The target is a nitroreductase family deazaflavin-dependent oxidoreductase from Mycobacterium ahvazicum.

Target sequence: MTTTGAQSGLPRLTALAYFPIDDALVIIGSRGGAPNDPAWVHNLRANPRVRLEIGTESFEATAREALGEERDSLFDQVVSRSPNFGVYQTKTTRVIPVFALQRGK

Starting binder sequence: QVVDADDPEEAAELFLKAYRAGKAITVKLNGKVEYEFSAGRIERISSSDEENKIYFAMLYDDGEDDQ

Predicted complex (target, then binder):
Amino acid sequence: MTTTGAQSGLPRLTALAYFPIDDALVIIGSRGGAPNDPAWVHNLRANPRVRLEIGTESFEATAREALGEERDSLFDQVVSRSPNFGVYQTKTTRVIPVFALQRGK
Amino acid sequence: QVVDADDPEEAAELFLKAYRAGKAITVKLNGKVEYEFSAGRIERISSSDEENKIYFAMLYDDGEDDQ
């Protein structure tokens, strides 16, 4: 049985891996190679201001979607650190979104 | 409890599930690095900190998904 998405009106919480590259925290919308982007991708595109919790730190950050050559470069660097992300890409024809998060001012 | 994960996204899903259940969990990633989740925090507890360190975060977004 398929249900219409249960959308809450509350802030959404996601746990995810991130990769420090240059000055940014890079996150990948791979969703294990599923055919659809994870919800946070859509949310960040609509509102790039987010809050992160890492260890004992909590801070605001601004998400920027990497596109084109920049996206490919960041994705390759992620794959070099975790080949699993390369495997995810082989499971889908979607271009897996890549975001760079900058700690807010 | 210690649970094995084969990849970073599997580990992340386990952390979120534990968070929603109000539970603590320890995840061993690829049989190498252990991470403990408790009290809304993910902390690396493995003594190995050389190559292939994977970092985890809790992300809070606006949640406006009906627009």

All structures and outcomes here are computed, with each effect inferred by comparing predicted interfaces rather than measured.

The predicted effect of F15M and D66E on binding is neutral, so the starting binder remains the reference, our best design so far. Phe15, in the binder's first helix, only grazes target Ala15, and neither Met15 nor either acid at loop position 66 holds a steady contact.

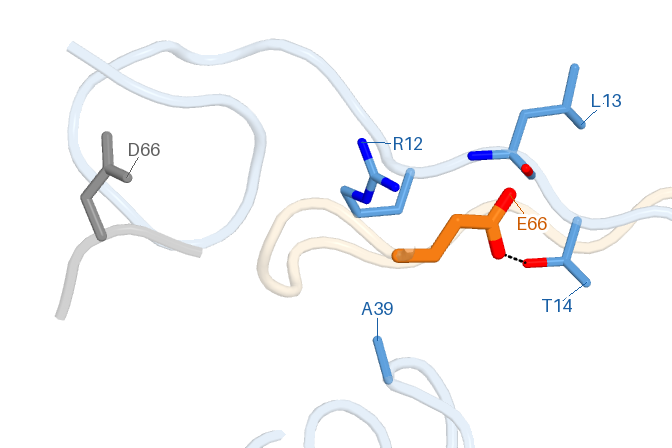
D66E near target Arg12, Leu13, Thr14 and Ala39, with the old binder laid onto the new pose (old side chain gray, new orange, target residues blue). Dashes in these pictures mark polar contacts in a single prediction; only those that persist from model to model count as bonds in the text.

In the computational screen, Y19L with G63T is predicted to leave binding about unchanged. Leucine rests on target Leu13 as tyrosine did, suggesting that this helix position needs no ring. In the binder's tail, Thr63 settles against target Asn43, which glycine only brushed.

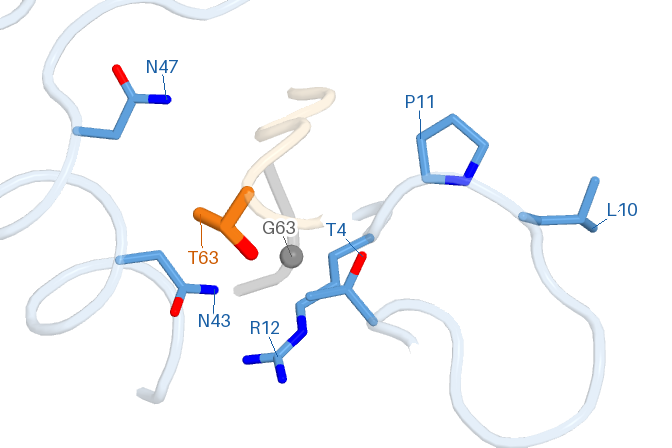
G63T beside target Pro11, Arg12, Asn43 and Asn47.

The variant carrying A12R and D62Y is predicted to fall far below the reference. No reliable binding arrangement emerges. In the reference, the binder's small Ala12 sits against target Ala15 and Leu16, and its Asp62 hydrogen-bonds to target Asn47. A bulky residue could disrupt either site.

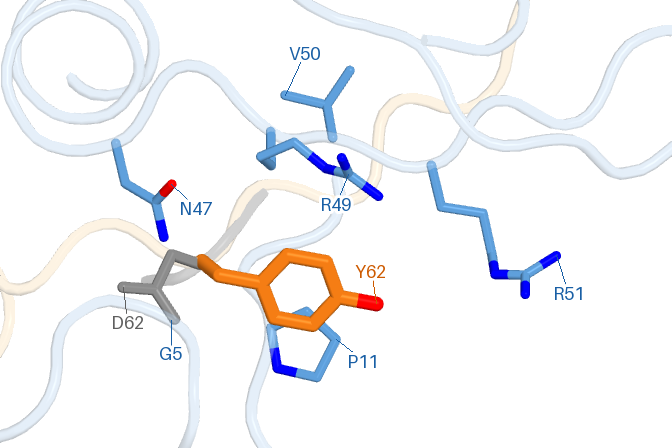
D62Y with target Asn47, Arg49, Val50 and Arg51.

With Y19K and D61S in place, the binder is predicted to outbind the reference, and it becomes the new one. Lys19 keeps the contact with target Leu13 and adds a salt bridge to target Glu53. Ser61, on the binder's fifth strand, retains aspartate's hydrogen bonds to the target's Arg12 backbone and Asn43, though it no longer packs on Asn43. The new charge pair is a plausible explanation, but either replacement could contribute.

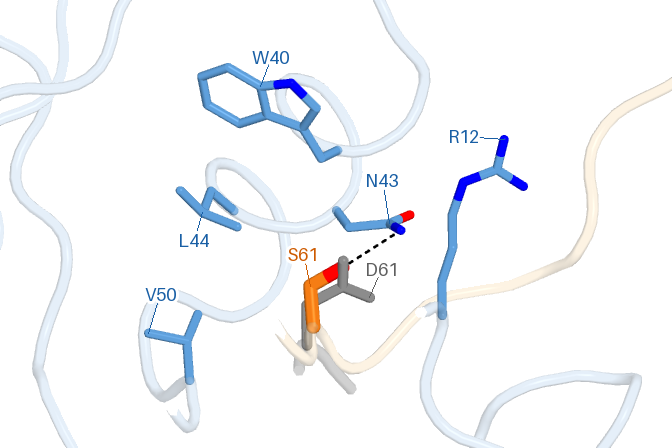
D61S among target Arg12, Trp40, Asn43 and Leu44.

The predicted effect of A12H, L16F, A57G and E64S is strongly negative. The complex is too uncertain to read. In the reference, the binder's helix residues Ala12 and Leu16 cover the target's Leu13 to Leu16 stretch, its strand residue Ala57 touches target Tyr18 and Ile54, and its Glu64 hardly participates. Larger rings may crowd the helix face, while glycine may loosen the strand.

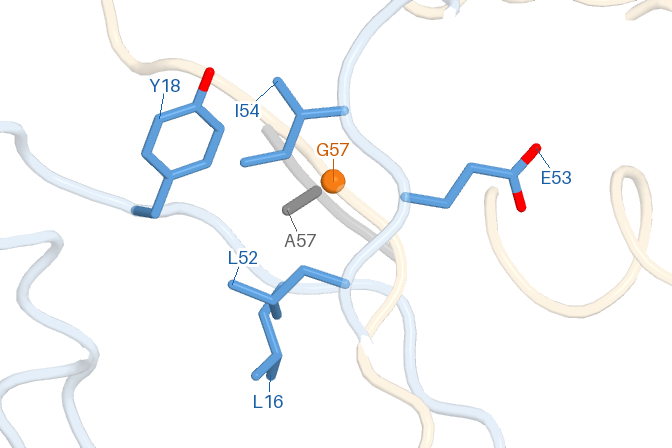
A57G near target Leu16, Tyr18 and Ile54.

F56Y with L59A is predicted to leave binding much as it is. Both lie on the fifth strand. Tyr56 keeps phenylalanine's contact with target Ala17 and also reaches target Leu16. Ala59 gives up leucine's packing against target Thr14, Leu16, Trp40, Val50 and Leu52, but preserves the backbone hydrogen bond to Thr14. Backbone pairing may matter more here than side-chain bulk, unless Tyr56 compensates.

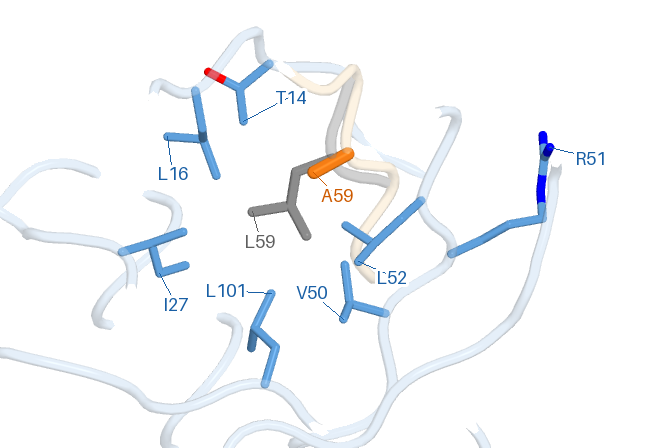
L59A facing target Thr14, Leu16, Val50 and Leu52.

Combining A12D and S61F gives a binder expected to perform far worse than the reference. It has no trustworthy placement on the target. Aspartate brings charge to the nonpolar contact made by binder Ala12, and phenylalanine cannot reproduce Ser61's side-chain hydrogen bond to target Asn43. Either might be responsible.

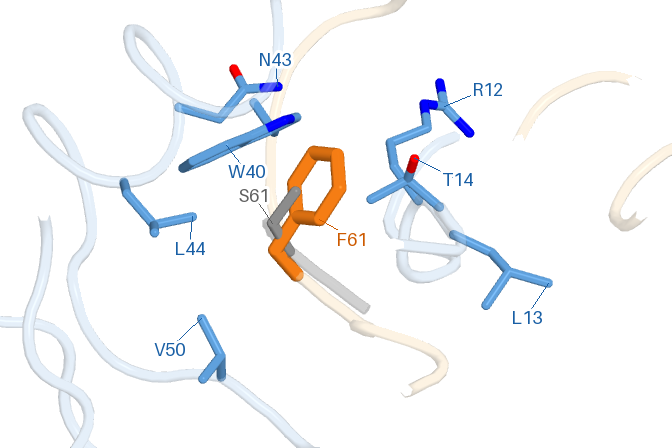
S61F near target Arg12, Trp40, Asn43 and Leu44.

With Y55F and S61I, the binder appears in the model to match the reference. Phe55, in the loop before the fifth strand, keeps tyrosine's contacts with target Tyr18 and Pro20, so the hydroxyl seems dispensable. Ile61 trades the hydrogen bond to target Asn43 for packing on target Trp40, Asn43 and Leu44, apparently an even exchange.

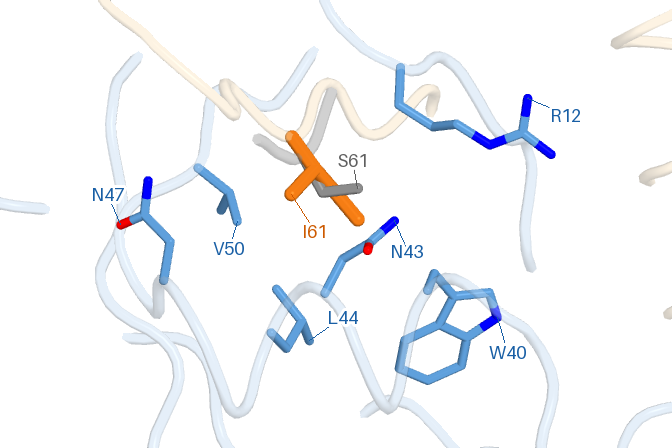
S61I beside target Trp40, Asn43 and Leu44.

The predicted effect of V33F and Y55D is positive, and this variant becomes the reference. Position 33, on the binder's third strand, has no steady target contact before or after. Asp55 keeps the backbone bond and packing with target Tyr18 but loses Pro20, while binder Phe56 gains a contact with target Leu16. These small shifts do not clearly explain the improvement.

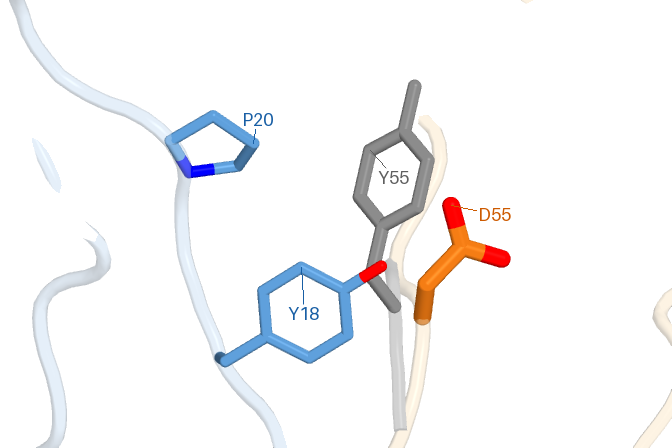
Y55D with target Tyr18 and Pro20.

Together, E9R, L16F, M58L and Y60W are predicted to weaken binding greatly. Glu9, early in the binder's first helix, hydrogen-bonds to target Ser30 and the backbone of Arg31 and Gly32. Arginine loses those bonds and puts a positive charge beside target Arg31. Binder Phe16 loses target Thr14, and binder Arg20 loses its bond to the target's Leu13 backbone. Leu58 and Trp60 preserve their predecessors' contacts, which makes the helix replacements the likelier cause.

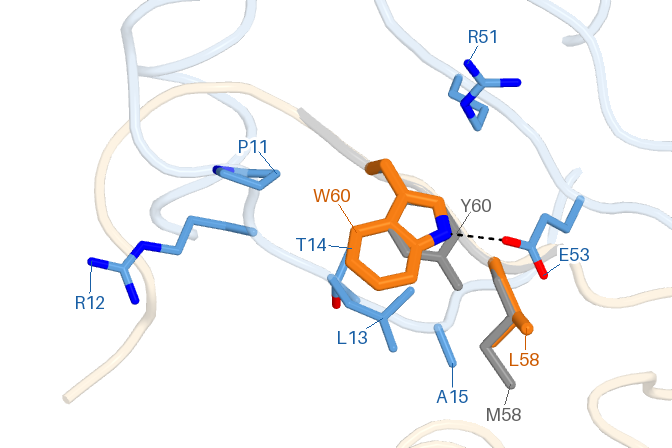
Y60W and M58L with target Pro11, Leu13, Ala15, Arg51 and Glu53.

A variant with A39G and K53Q is expected to perform like the reference. Both positions lie in binder loops, and neither the old nor the new residues make steady contact with the target.

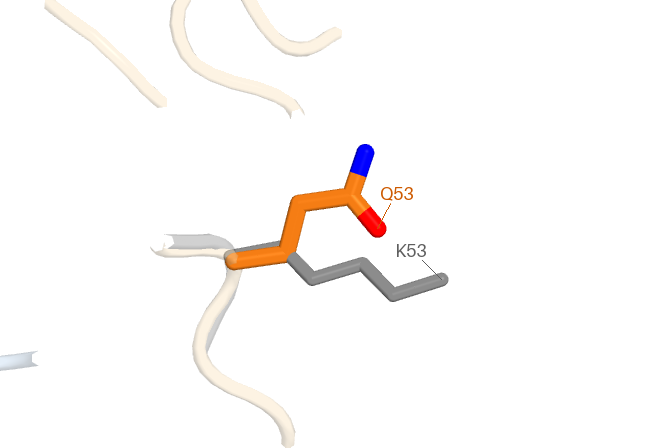
K53Q, with no target residue close enough to be drawn.

With A12E and L59Y, the modelled binder falls well short of the reference. Glu12 touches target Ala15 and Leu16 and hydrogen-bonds to the Ala17 backbone, while Tyr59 keeps leucine's contacts and adds target Leu16. Extra contacts thus do not guarantee a better design. Burying a charge or crowding the strand may outweigh them. Every variant that replaces binder Ala12 has fared badly, though always with another replacement present.

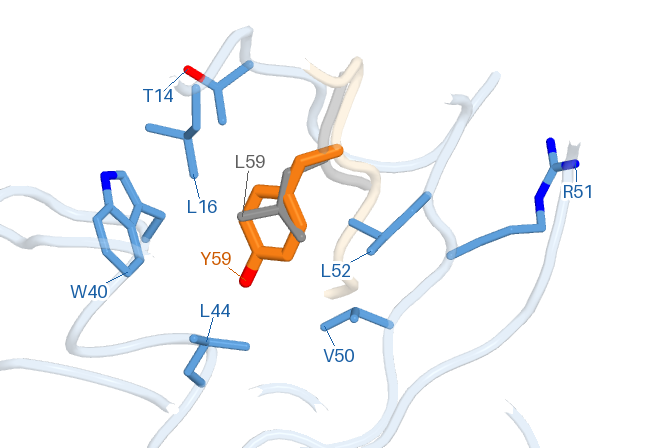
L59Y among target Thr14, Leu16, Trp40, Val50 and Leu52.

The predicted effect of M58V and G63E is negative. On the fifth strand, the shorter valine keeps target Leu13 and the backbone bond to Glu53, but loses methionine's packing on Ala15 and Glu53. Binder Arg20 also loses its hydrogen bond. Glu63 gains a salt bridge to target Arg12, which seems not to make up the difference.

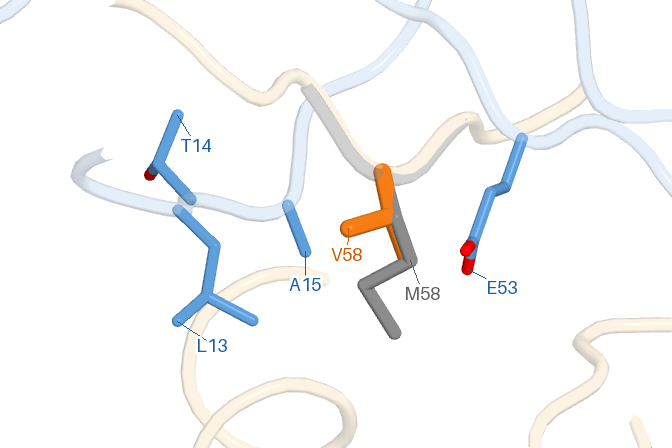
M58V near target Leu13, Ala15 and Glu53.

L16F with Y60E is predicted to weaken binding sharply. Binder Tyr60 lies across target Pro11, Leu13, Arg51 and Glu53 and hydrogen-bonds to Glu53. Glutamate loses that bond and the Leu13 contact, and sets one negative charge beside another. Binder Phe16 also loses target Leu13, and the hydrogen bonds from binder Arg20 and Asp62 disappear. Both replacements are plausible causes.

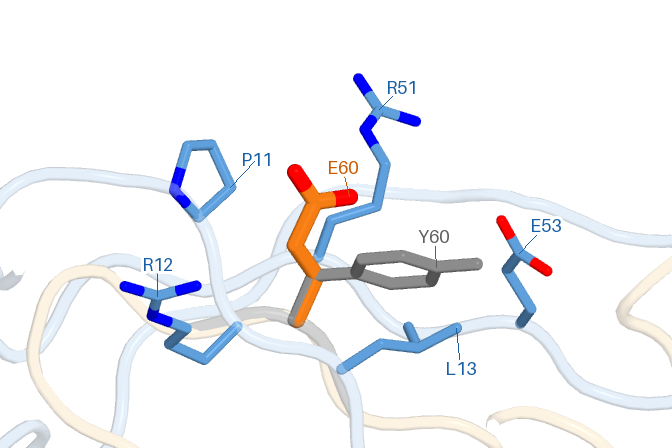
Y60E with target Pro11, Leu13, Arg51 and Glu53.

The variant with E9G and S61I is predicted to underperform the reference. Glycine abandons Glu9's hydrogen bonds to the target's Ser30 to Gly32 loop and only skims target Tyr88. Ile61 again swaps a hydrogen bond for packing around target Trp40 and Leu44. Since S61I was tolerated in an earlier pairing, losing Glu9 is the more likely cause.

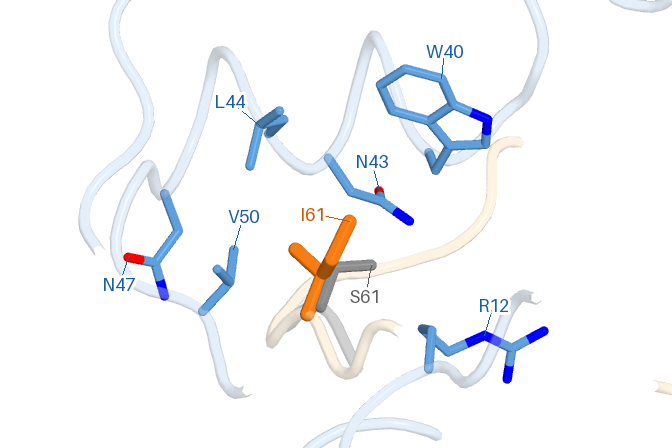
S61I among target Trp40, Asn43, Leu44 and Val50.

With D6Q and M58L, the binder is computed to be on a par with the reference. Loop position 6 only brushes target Asn84 either way. Unlike valine, Leu58 keeps all of methionine's contacts, suggesting that reach matters here. The salt bridge from binder Lys19 to target Glu53 vanishes without evident cost, a reason not to credit it too heavily.

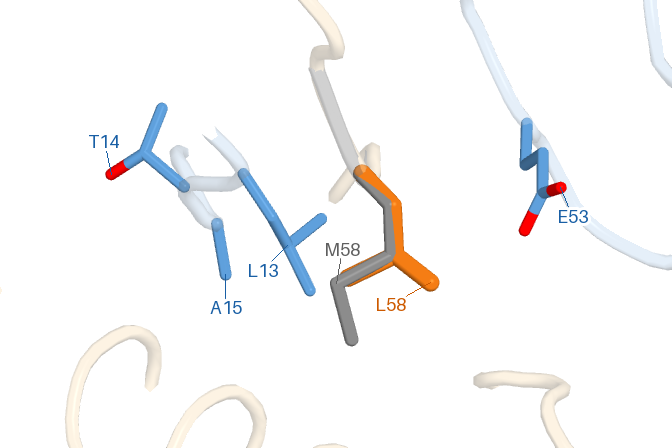
M58L beside target Leu13, Ala15 and Glu53.

The predicted effect of E9L and A57D is severely negative. No dependable complex is obtained. Leucine cannot make the side-chain hydrogen bonds of binder Glu9, and aspartate brings charge to where binder Ala57 meets target Tyr18 and Ile54. Either mismatch could account for the result.

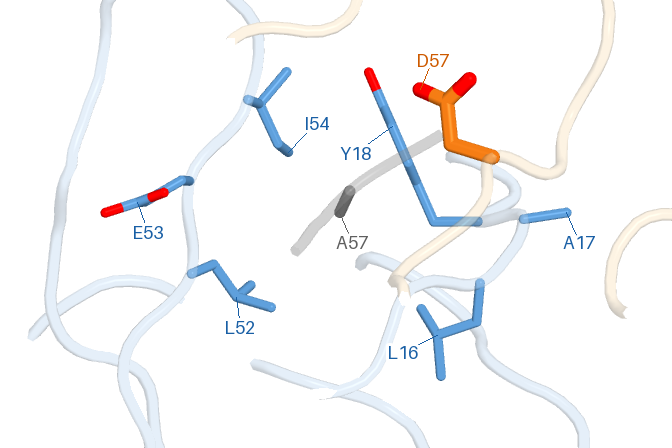
A57D near target Leu16, Tyr18 and Ile54, with the variant laid onto the earlier design's pose.

The combination of A39G, R44P, K53Q and D55Y is predicted to strengthen binding, and it becomes the reference. The restored Tyr55 regains target Pro20, while binder Phe56 loses target Leu16. The other three positions have no steady target contact, and A39G with K53Q was neutral earlier. That points toward D55Y or R44P, on the fourth strand, without separating them. Both directions of the swap at position 55 have accompanied gains, so neither residue is established as superior.

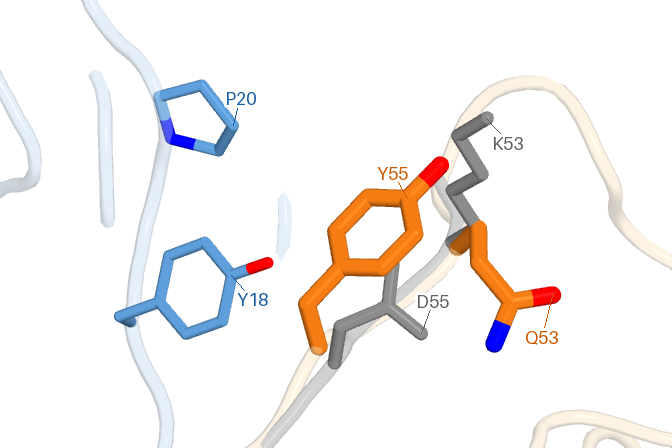
D55Y and K53Q, with target Tyr18 and Pro20.

This design is the best overall. It carries Y19K, V33F, A39G, R44P, K53Q and D61S, has a confidently modelled interface, and is predicted to bind far better than the starting binder.

Final binder sequence: QVVDADDPEEAAELFLKAKRAGKAITVKLNGKFEYEFSGGRIEPISSSDEENQIYFAMLYSDGEDDQ

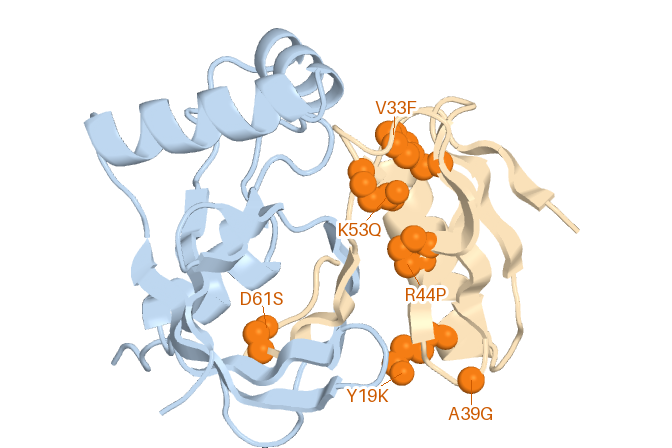
The whole final complex, with the target pale blue, the binder pale orange and side chains that differ from the start as orange spheres.

The predictions favor a binder whose residues 55 to 61 pair through their backbone with the target's Arg12 to Tyr18 and Arg51 to Glu53 segments. Along that stretch, they favor alanine at 57, a hydrophobic residue with the reach of methionine or leucine at 58, and tyrosine at 60 to cover target Leu13 and bond to Glu53. Position 55 is permissive, 59 accepts leucine or alanine, and 61 accepts serine or isoleucine.

On the binder's first helix, they favor glutamate at 9 for the target's Ser30 to Gly32 loop, a small alanine at 12, and leucine at 16. Lysine at 19 suits the nearby target Glu53. The predictions argue against removing Glu9, enlarging or charging position 12, placing phenylalanine at 16, shortening 58 to valine, or putting an acid at 57 or 60. Because every variant combines replacements, each of these preferences remains an inference.